How a Minibinder Meets a PTS EIIA Domain, One Mutation at a Time

The target is the PTS EIIA type-1 domain-containing protein from Vagococcus entomophilus, shown here as a sequence that may be one domain of the whole protein. EIIA domains relay phosphate groups in bacterial sugar uptake.

Target sequence: MALYAPIHGKILALEGLRPHPLAKKLVGDGFAVLPFQGKVVAPFEGKIEAILANNHTIVLIEKNGLKVLIHIGVNTKQAPMEYFTLQRNVGDTVFPGEELVHFDLVKLKENGYDSRTMVIFPEVFMEQQLSIYARNEVRELEFLGEIFEGVTE

The site combines a greasy surface with a polar rim. Target residues P21, L22, L26 and V27 lie near strand residues L52, V59 and L69, while K67, P122, E123 and F125 border one side and H71, N75, K77 and Q78 another. A binder must cover the hydrophobic part and also find suitable partners for the charged and polar groups around it.

The binder is a 90-residue helical minibinder.

Starting design: NDDDDDDEDDEKAIEVLKKIIKLLKKAVEKGFSKEDWEEIIEVAEKELEITEDPEFQDALEFIVIFALFAKKYPKKRIEEIIEFLEEIVK

The two are predicted to dock like this:
């Protein structure tokens, strides 16, 4: 399955965000982005399955069943909720490029928050493999990698 | 603003995490019900609003996220998560 960027920024390896628990890949494999813009868009046609407290984490389900968790920032649970403005609601059907959340990148930086955003694919750890081909900057909806079936050794 | 509240808050977070560990261990043995997952999420979210320690906040948020997907995780993965949580409350 082809993967497209939900956010404009610099691609980072997920394990570089340790010691954050999500970087340990216990929930699933993924990547991170250092954002250049405070906007998250839907990377595929699907549905918003959940939005966690403080609006900084969104769970999407792709129309064929792929789940994606987008966690905005590393230590942003303590950030004021007004830094995150929802554009959609739980249960909404979304299409590629539709805006999901705006976040105040300037305010996060000014107040010492780490804006690196984690994109996690729950359930990608057993029979599925994640490959990220993008190396530096990705723009919204840019092809960046794929998920495929089978063990690669 | 009470400094004594900070110490009491940390101890409460540890008690909550230990309760969650116990629930996870019970479920590894006999399987999880919907009510079990709802209890884990509710307990974690409530404490997440209270605790100020970043490590406890990260752990509690992780538990909420994990619980959303836990039906699909094998026993071994749940045991790894229990071990991770045990290091935090140690």
């Amino acid at each position: 399955m082809a993967l497209y960027a939900p956010i404009h920024g610099k691609i980072l390896a997920l394990e570089g965000l340790r010691p954050h628990p999500l970087a340990k890949k216990l929930v699933g494999d993924g990547f991170a982005v250092l954002p250049f813009q405070g906007k998250v868009v839907a990377p595929f046609e699907g549905k918003i399955e959940a939005i966690l407290a403080n609006n900084h984490t969104i769970v999407l389900i792709e129309k064929n069943g792929l789940k994606v968790l987008i966690h905005i920032g590393v230590n942003t649970k303590q950030a004021p909720m007004e830094y995150f403005t929802l554009q959609r609601n739980v249960g909404d059907t979304v299409f590629p490029g539709e805006e999901l959340v705006h976040f105040d990148l300037v305010k996060l930086k000014e107040n010492g928050y780490d804006s690196r955003t984690m994109v996690i694919f729950p359930e990608v750890f057993m029979e599925q493999q994640l490959s990220i081909y993008a190396r530096n900057e990705v723009r919204e909806l840019e092809f960046l990698g794929e998920i495929f079936e089978g063990v690669t050794e | 603003n009470d400094d004594d509240d900070d110490d009491e808050d940390d101890e409460k977070a540890i008690e909550v995490l230990k309760k969650i560990i116990k629930l996870l261990k019970k479920a590894v043995e006999k399987g999880f019900s919907k009510e079990d997952w709802e209890e884990i999420i509710e307990v974690a979210e409530k404490e997440l609003e209270i605790t100020e320690d970043p490590e406890f906040q990260d752990a509690l948020e992780f538990i909420v996220i994990f619980a959303l997907f836990a039906k699909k995780y094998p026993k071994k993965r749940i045991e790894e998560i229990i071990e991770f949580l045990e290091e935090i409350v140690k």

In this design, helix 3 supplies much of the interface, with F62, I65 and F69 on the greasy surface and D58 and E61 facing target K77. A loop carrying K72 and Y73 reaches target E123 and F125, and helix 4 adds R77, I81 and F84. Every structure here is a computed model, and every effect is inferred by comparing predictions for the modelled interfaces; nothing has been measured. Each trial starts from the best design so far.

Trial 1. D58Y/E61L changes two acidic residues on binder helix 3. The pair is a poorer predicted binder. Before, D58 packs against target P21 and forms a salt bridge with K77, while E61 also pairs with K77 and hydrogen-bonds to H56 and H71. Y58 gains packing on H20 and a hydrogen bond to the backbone of V74, but L61 makes only slight contact with the target. A likely reason is that both negative charges facing K77 are gone.

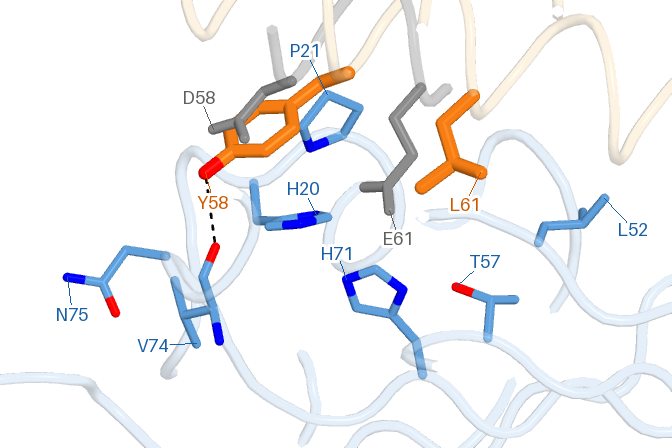
Close-up of D58Y and E61L near target residues H20, P21, L52, T57, H71, V74 and N75, with the old side chains gray, the new ones orange and the target's residues blue. Dashes in these pictures mark polar contacts in a single prediction; some don't hold up in repeat predictions, and the text doesn't count them.

Trial 2. E61K/F84I changes helix 3 and helix 4 together. It is predicted to be severely damaging. E61 had bonded to target H56, H71 and K77, and F84 had packed on P21, K24 and L26. The model no longer places the binder with confidence, so no new contacts can be trusted. K61 would bring positive charge towards K77, a plausible source of repulsion, but the smaller I84 may contribute too.

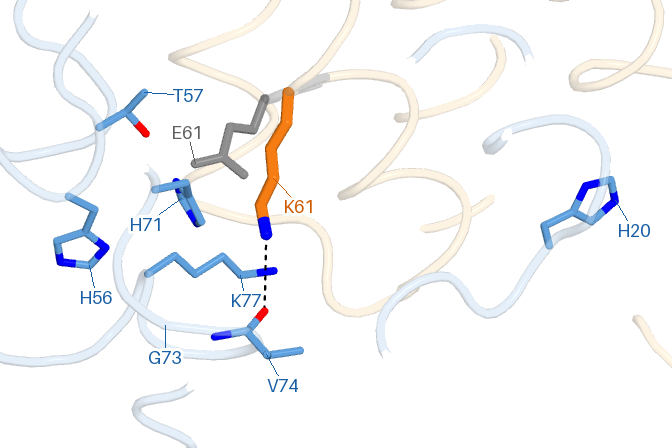
Close-up of E61K near target residues H20, H56, T57, H71, G73, V74 and K77.

Trial 3. F69E/F84V replaces two aromatic residues, one on helix 3 and one on helix 4. The double mutant falls far behind in the prediction. F69 had covered target V59, K67 and P122, while F84 had covered P21, K24 and L26. Again the binder's placement is uncertain. Swapping a large hydrophobic ring for a charged E69 probably suits V59 and P122 badly, though the effect of V84 cannot be separated.

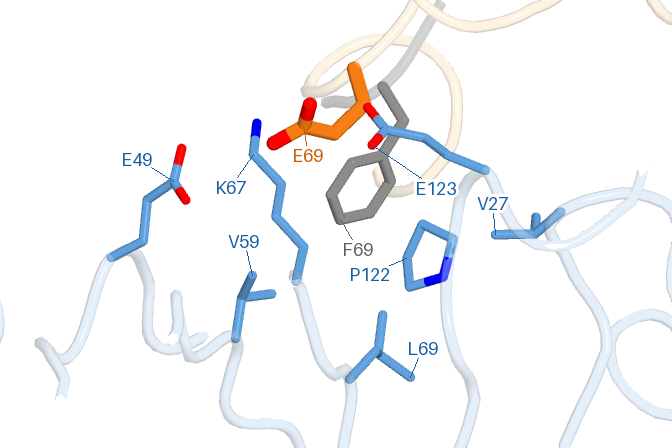
Close-up of F69E laid onto the earlier design's pose, near target residues V27, E49, V59, K67, L69, P122 and E123.

Trial 4. V64A/K72Q trims a helix 3 side chain and removes a charge from the loop. The pair is predicted to be tolerated, with essentially no change, and is not carried forward. V64 had only grazed target L52, and A64 has no lasting contact. K72 loses its salt bridge with E123, while Q72 hydrogen-bonds to K67. That new polar contact may offset the lost one.

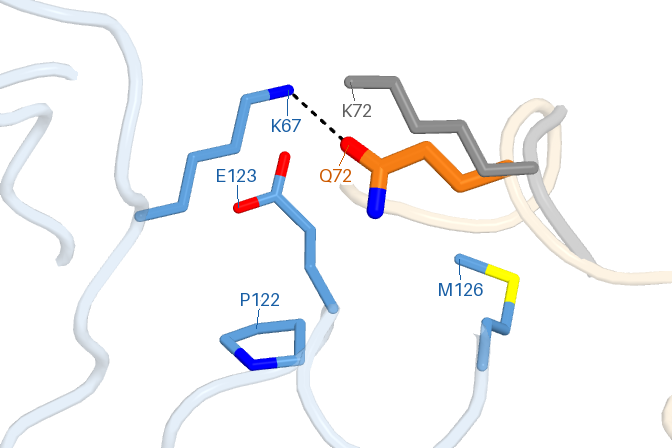
Close-up of K72Q near target residues K67, P122, E123 and M126.

Trial 5. D58N/Y73W neutralizes an acid on helix 3 and enlarges an aromatic residue in the loop. It is a better predicted binder, and both mutations are carried forward. N58 gives up the salt bridge with target K77 but packs on H20 as well as P21. W73 loses Y73's hydrogen bond to the backbone of V27, yet still packs on V27 and F125. Nearby, F69 also reaches V27 and L69. The broader ring of W73 may suit this hydrophobic patch, but the pair does not show which mutation matters more.

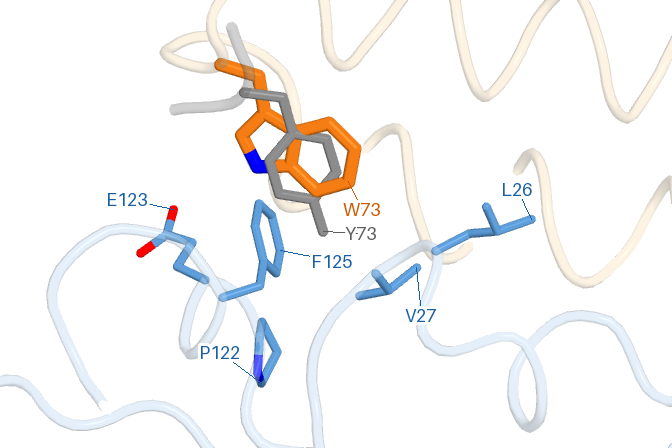
Close-up of Y73W near target residues L26, V27, P122, E123 and F125.

Trial 6. K72G removes the side chain next to W73 in the loop. This single mutation comes out ahead in the prediction and is carried forward. In the best design so far, K72 no longer holds any lasting contact with the target, and G72 makes none either. The visible change is next door, where W73 now packs on target E123. Losing an unused, bulky side chain may give W73 more room, although the contacts alone do not prove it.

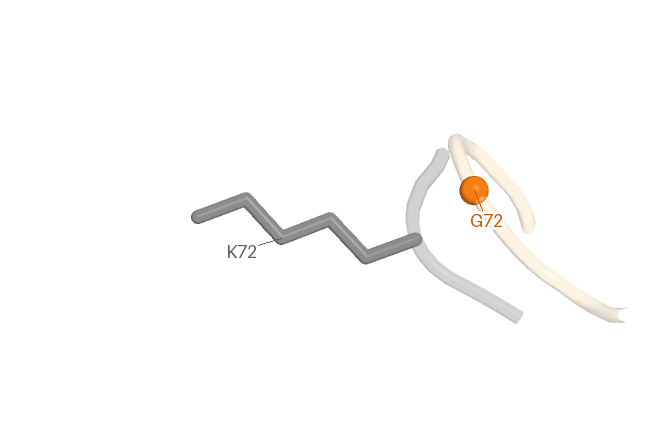
Close-up of K72G, with no target residue close enough to be drawn.

Trial 7. W73Y/F84W exchanges aromatic residues in the loop and on helix 4. The combination comes out behind in the prediction, so W73 and F84 stay. Y73 recovers a hydrogen bond to the backbone of target V27 and packs on V27 and F125, but loses W73's packing on E123. W84 keeps P21 and K24 but loses L26. Size may matter at both places, with less ring at 73 and a bulkier one at 84; the trial cannot divide the blame.

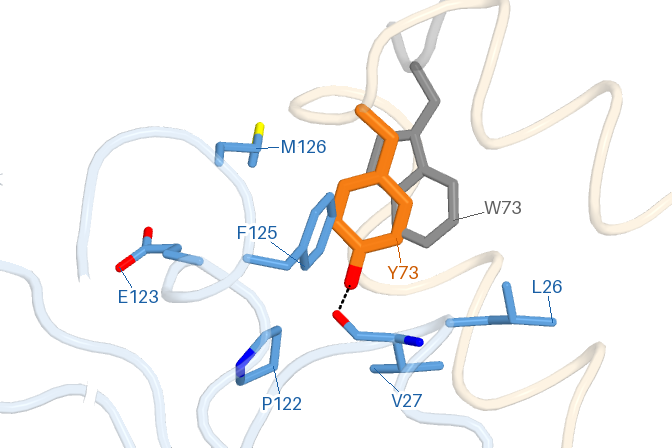
Close-up of W73Y near target residues L26, V27, P122, E123, F125 and M126.

Trial 8. T51V/P54H alters a loop residue and one near the start of helix 3. The pair is predicted to be advantageous, and both mutations are carried forward. T51 had only brushed target Q78, and V51 has no lasting contact. P54 had none, whereas H54 packs on N75. Elsewhere, the backbone of L48 hydrogen-bonds to K77 and W73 hydrogen-bonds to E123, while E61 loses its bond to H56 and its packing on H71. The polar ring of H54 plausibly suits polar N75, but V51 may also help.

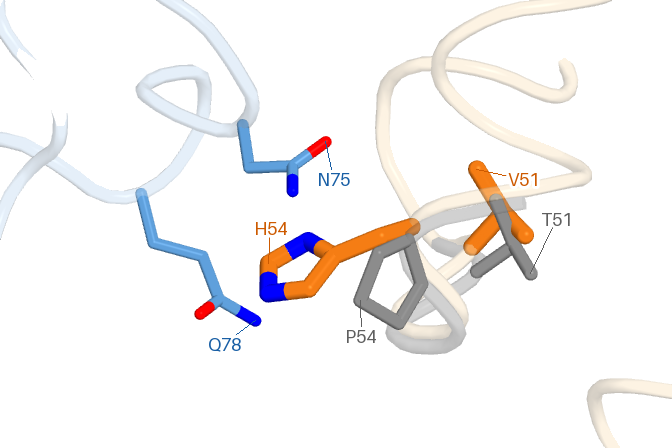
Close-up of T51V and P54H near target residues N75 and Q78.

Trial 9. I65E/L68V alters two hydrophobic residues on helix 3. It is predicted to be strongly damaging. I65 had packed on target L22 and L69. E65 loses L22, although it gains hydrogen bonds to T57 and H71 and touches L52, T57 and L69. V68 packs on L52, where L68 had made only light contacts. A charge placed among hydrophobic residues is the likeliest problem, and the new hydrogen bonds do not make up for it.

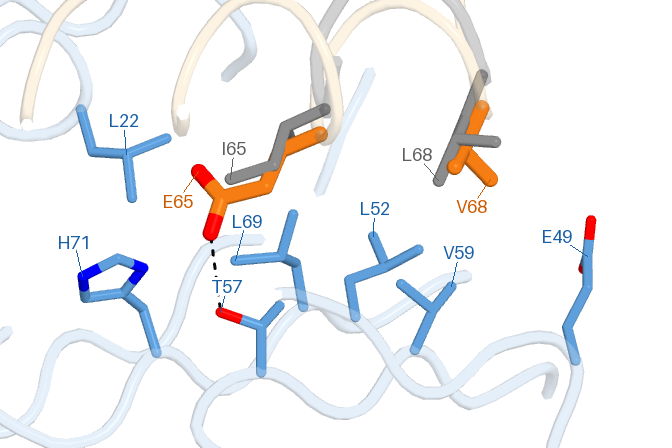
Close-up of I65E and L68V near target residues L22, E49, L52, T57, V59, L69 and H71.

Trial 10. L48N makes a helix 2 residue smaller and polar. Alone, it is a poorer predicted binder. L48 had packed on target K77 and hydrogen-bonded to it through its backbone; N48 loses that bond and only grazes K77. W73 also loses its hydrogen bond to E123. The smaller side chain probably covers the carbon chain of K77 less well.

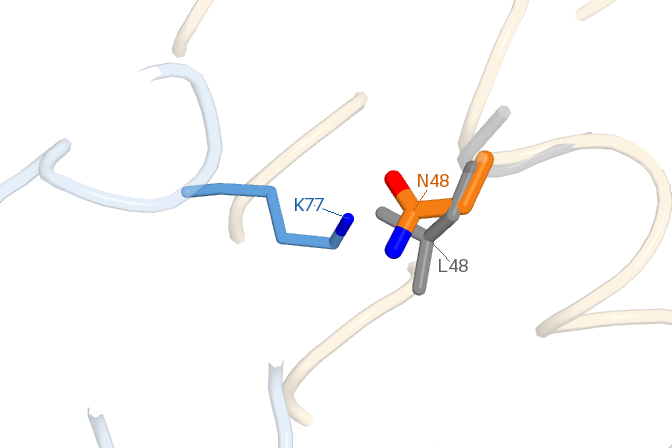
Close-up of L48N near target residue K77.

Trial 11. H54Y/F66D changes two helix 3 residues. The prediction puts it far behind the best design so far. Y54 still packs on target N75, and D66 touches V27 as lightly as F66 did, so the direct contacts explain little. Further away, L48 loses its backbone hydrogen bond to K77 and W73 its bond to E123, while Q57 shifts from K77 to Q78. The negative charge of D66 beside hydrophobic V27 is one possible cause.

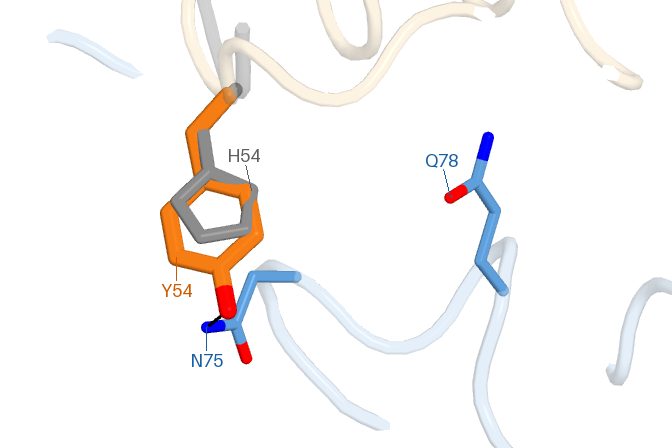
Close-up of H54Y near target residues N75 and Q78.

Trial 12. L68F/R77M enlarges a helix 3 residue and removes a positive charge from helix 4. The pair is predicted to be damaging. F68 packs on target E49, A50 and V59, where L68 had made light contacts, and M77 packs on both F125 and M126. F69, however, lets go of V27. The added contacts do not explain the loss; the extra bulk of F68 may fit poorly, or the charge of R77 may matter.

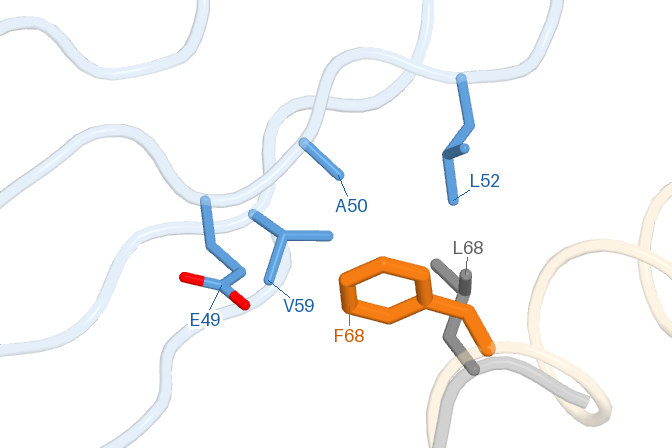
Close-up of L68F near target residues E49, A50, L52 and V59.

Trial 13. E61P/R77P puts a proline into helix 3 and another into helix 4. The result is far behind in the prediction. E61 had only brushed target H71 in this design, while R77 had packed on F125. Neither loss looks large enough by itself, but the binder can no longer be placed with confidence. Proline tends to disrupt helices, so the damage probably lies in the binder's shape.

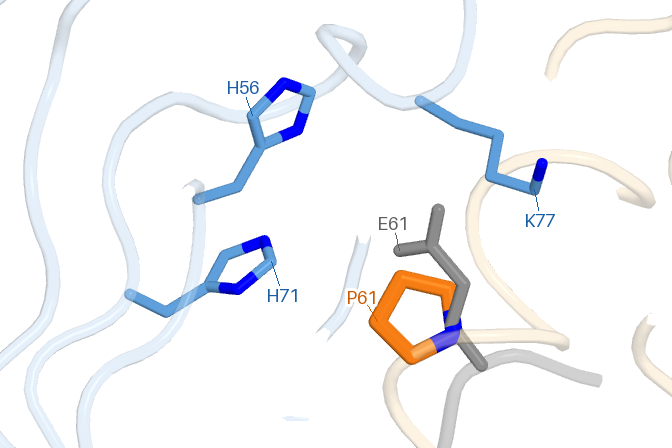
Close-up of E61P near target residues H56, H71 and K77.

Trial 14. H54F/I81L replaces a polar ring on helix 3 and reshapes a hydrophobic residue on helix 4. It is a much poorer predicted binder. F54 still packs on target N75, but L81 loses I81's contact with L26. The hydrogen bonds from L48 to K77, N58 to N75 and W73 to E123 also disappear. F54 lacks the polar groups of H54, which may suit N75 less, yet L81 could be equally responsible.

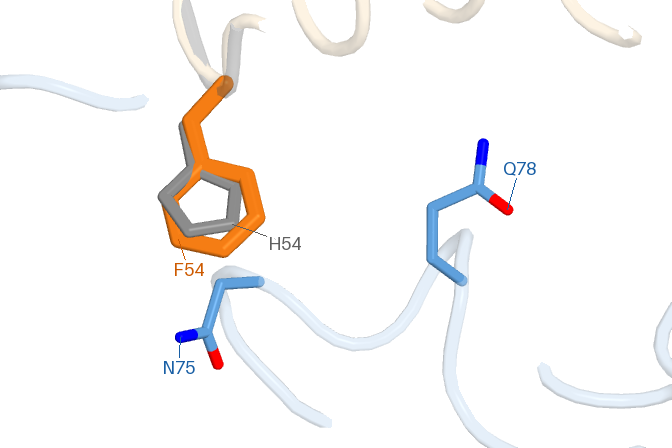
Close-up of H54F near target residues N75 and Q78.

Trial 15. I65E changes one hydrophobic residue on helix 3 to an acid, with L68 left in place. On its own it is predicted to be damaging. E65 hydrogen-bonds to target T57 and H71 and still packs on L69, but loses L22. This isolates the cost of the charge at 65. Adding L68V to it gave a larger drop, which hints that L68 matters too.

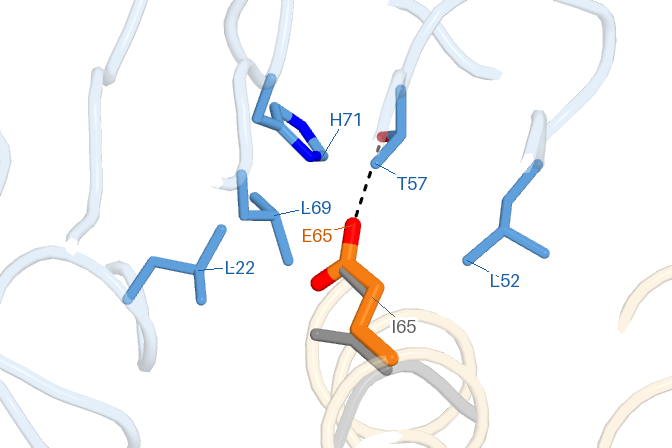
Close-up of I65E near target residues L22, L52, T57, L69 and H71.

Trial 16. L48Y/H54E changes helix 2 and the start of helix 3. The pair comes out behind in the prediction. Y48 still packs on target K77 but loses the backbone hydrogen bond that L48 made, and E54 merely grazes N75. N58 also loses its bond to N75, while E61 gains bonds to H20 and H56. Losing the ring at 54 may weaken the hold on N75, though Y48 may share the effect.

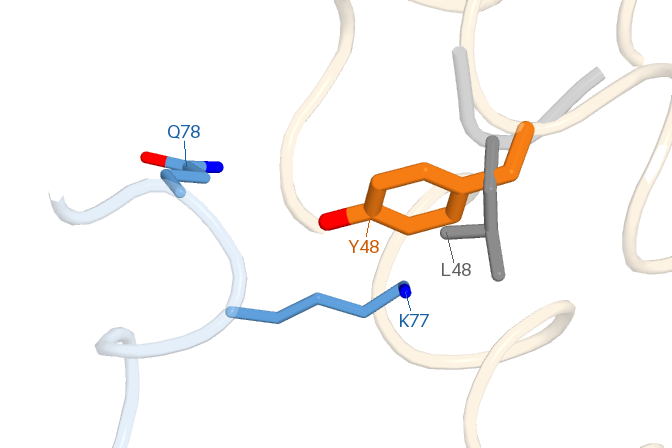
Close-up of L48Y near target residues K77 and Q78.

Trial 17. E61Y/L68F puts two aromatic residues on helix 3. It is a poorer predicted binder. Y61 packs on target A53 and K77, where E61 had only touched H71, and F68 packs on E49, A50 and V59. More contact again fails to bring a better prediction. The added bulk may fit badly, but the contacts do not show which mutation is at fault.

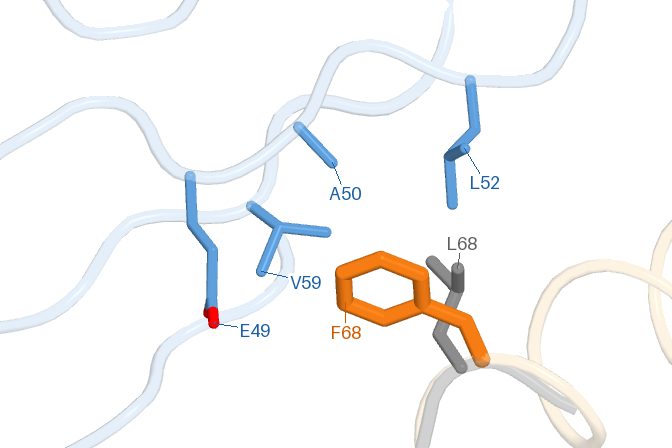
Close-up of L68F near target residues E49, A50, L52 and V59.

The best design overall is therefore the one reached in trial 8. It carries T51V, P54H, D58N, K72G and Y73W, and is predicted to be a far better binder than the starting design.

Final design: NDDDDDDEDDEKAIEVLKKIIKLLKKAVEKGFSKEDWEEIIEVAEKELEIVEDHEFQNALEFIVIFALFAKGWPKKRIEEIIEFLEEIVK

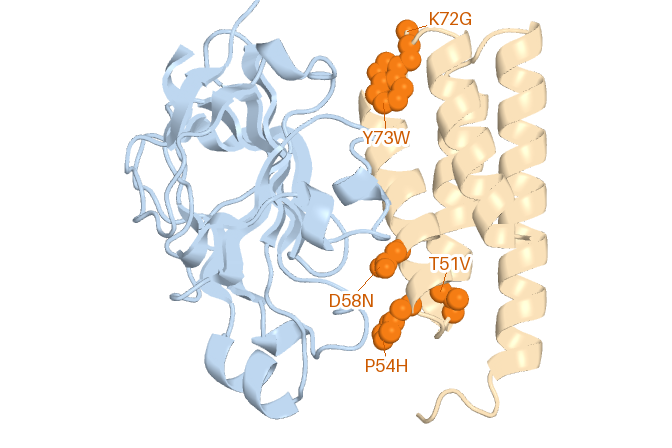
The whole final complex, with the target pale blue, the binder pale orange and the side chains that differ from the start shown as orange spheres.

What does this target want from a binder? The predictions favor a hydrophobic core on helix 3. F62 covers target P21, L26 and V27, I65 covers L22 and L69, and F69 spans V27, V59, K67, L69 and P122. Only position 65 is tested alone, and there a charge is costly even when it finds hydrogen bonds. F62 is never varied, so its role rests on its contacts.

On helix 4, F84 and I81 cover L26. I, V and W at 84 all appear in losing pairs, as does L at 81, so keeping the original residues is the safer choice, not a proven need. In the loop, the predictions favor a large aromatic W73 against V27, E123 and F125, with a small G72 beside it. The case for G72 is direct; that for W73 comes from pairs.

Along the polar rim, L48 suits K77 better than N48 does. H54 meets N75, and Y, F and E there all belong to losing pairs. N58 contacts H20, P21 and N75, and belongs to a winning pair. E61 is best left alone, since every pair that changes it falls behind.

The things to avoid are charges pushed into the greasy center, prolines within the helices, and extra bulk added simply to gain contacts. In these predictions, a new contact is helpful only when the rest of the interface holds its place.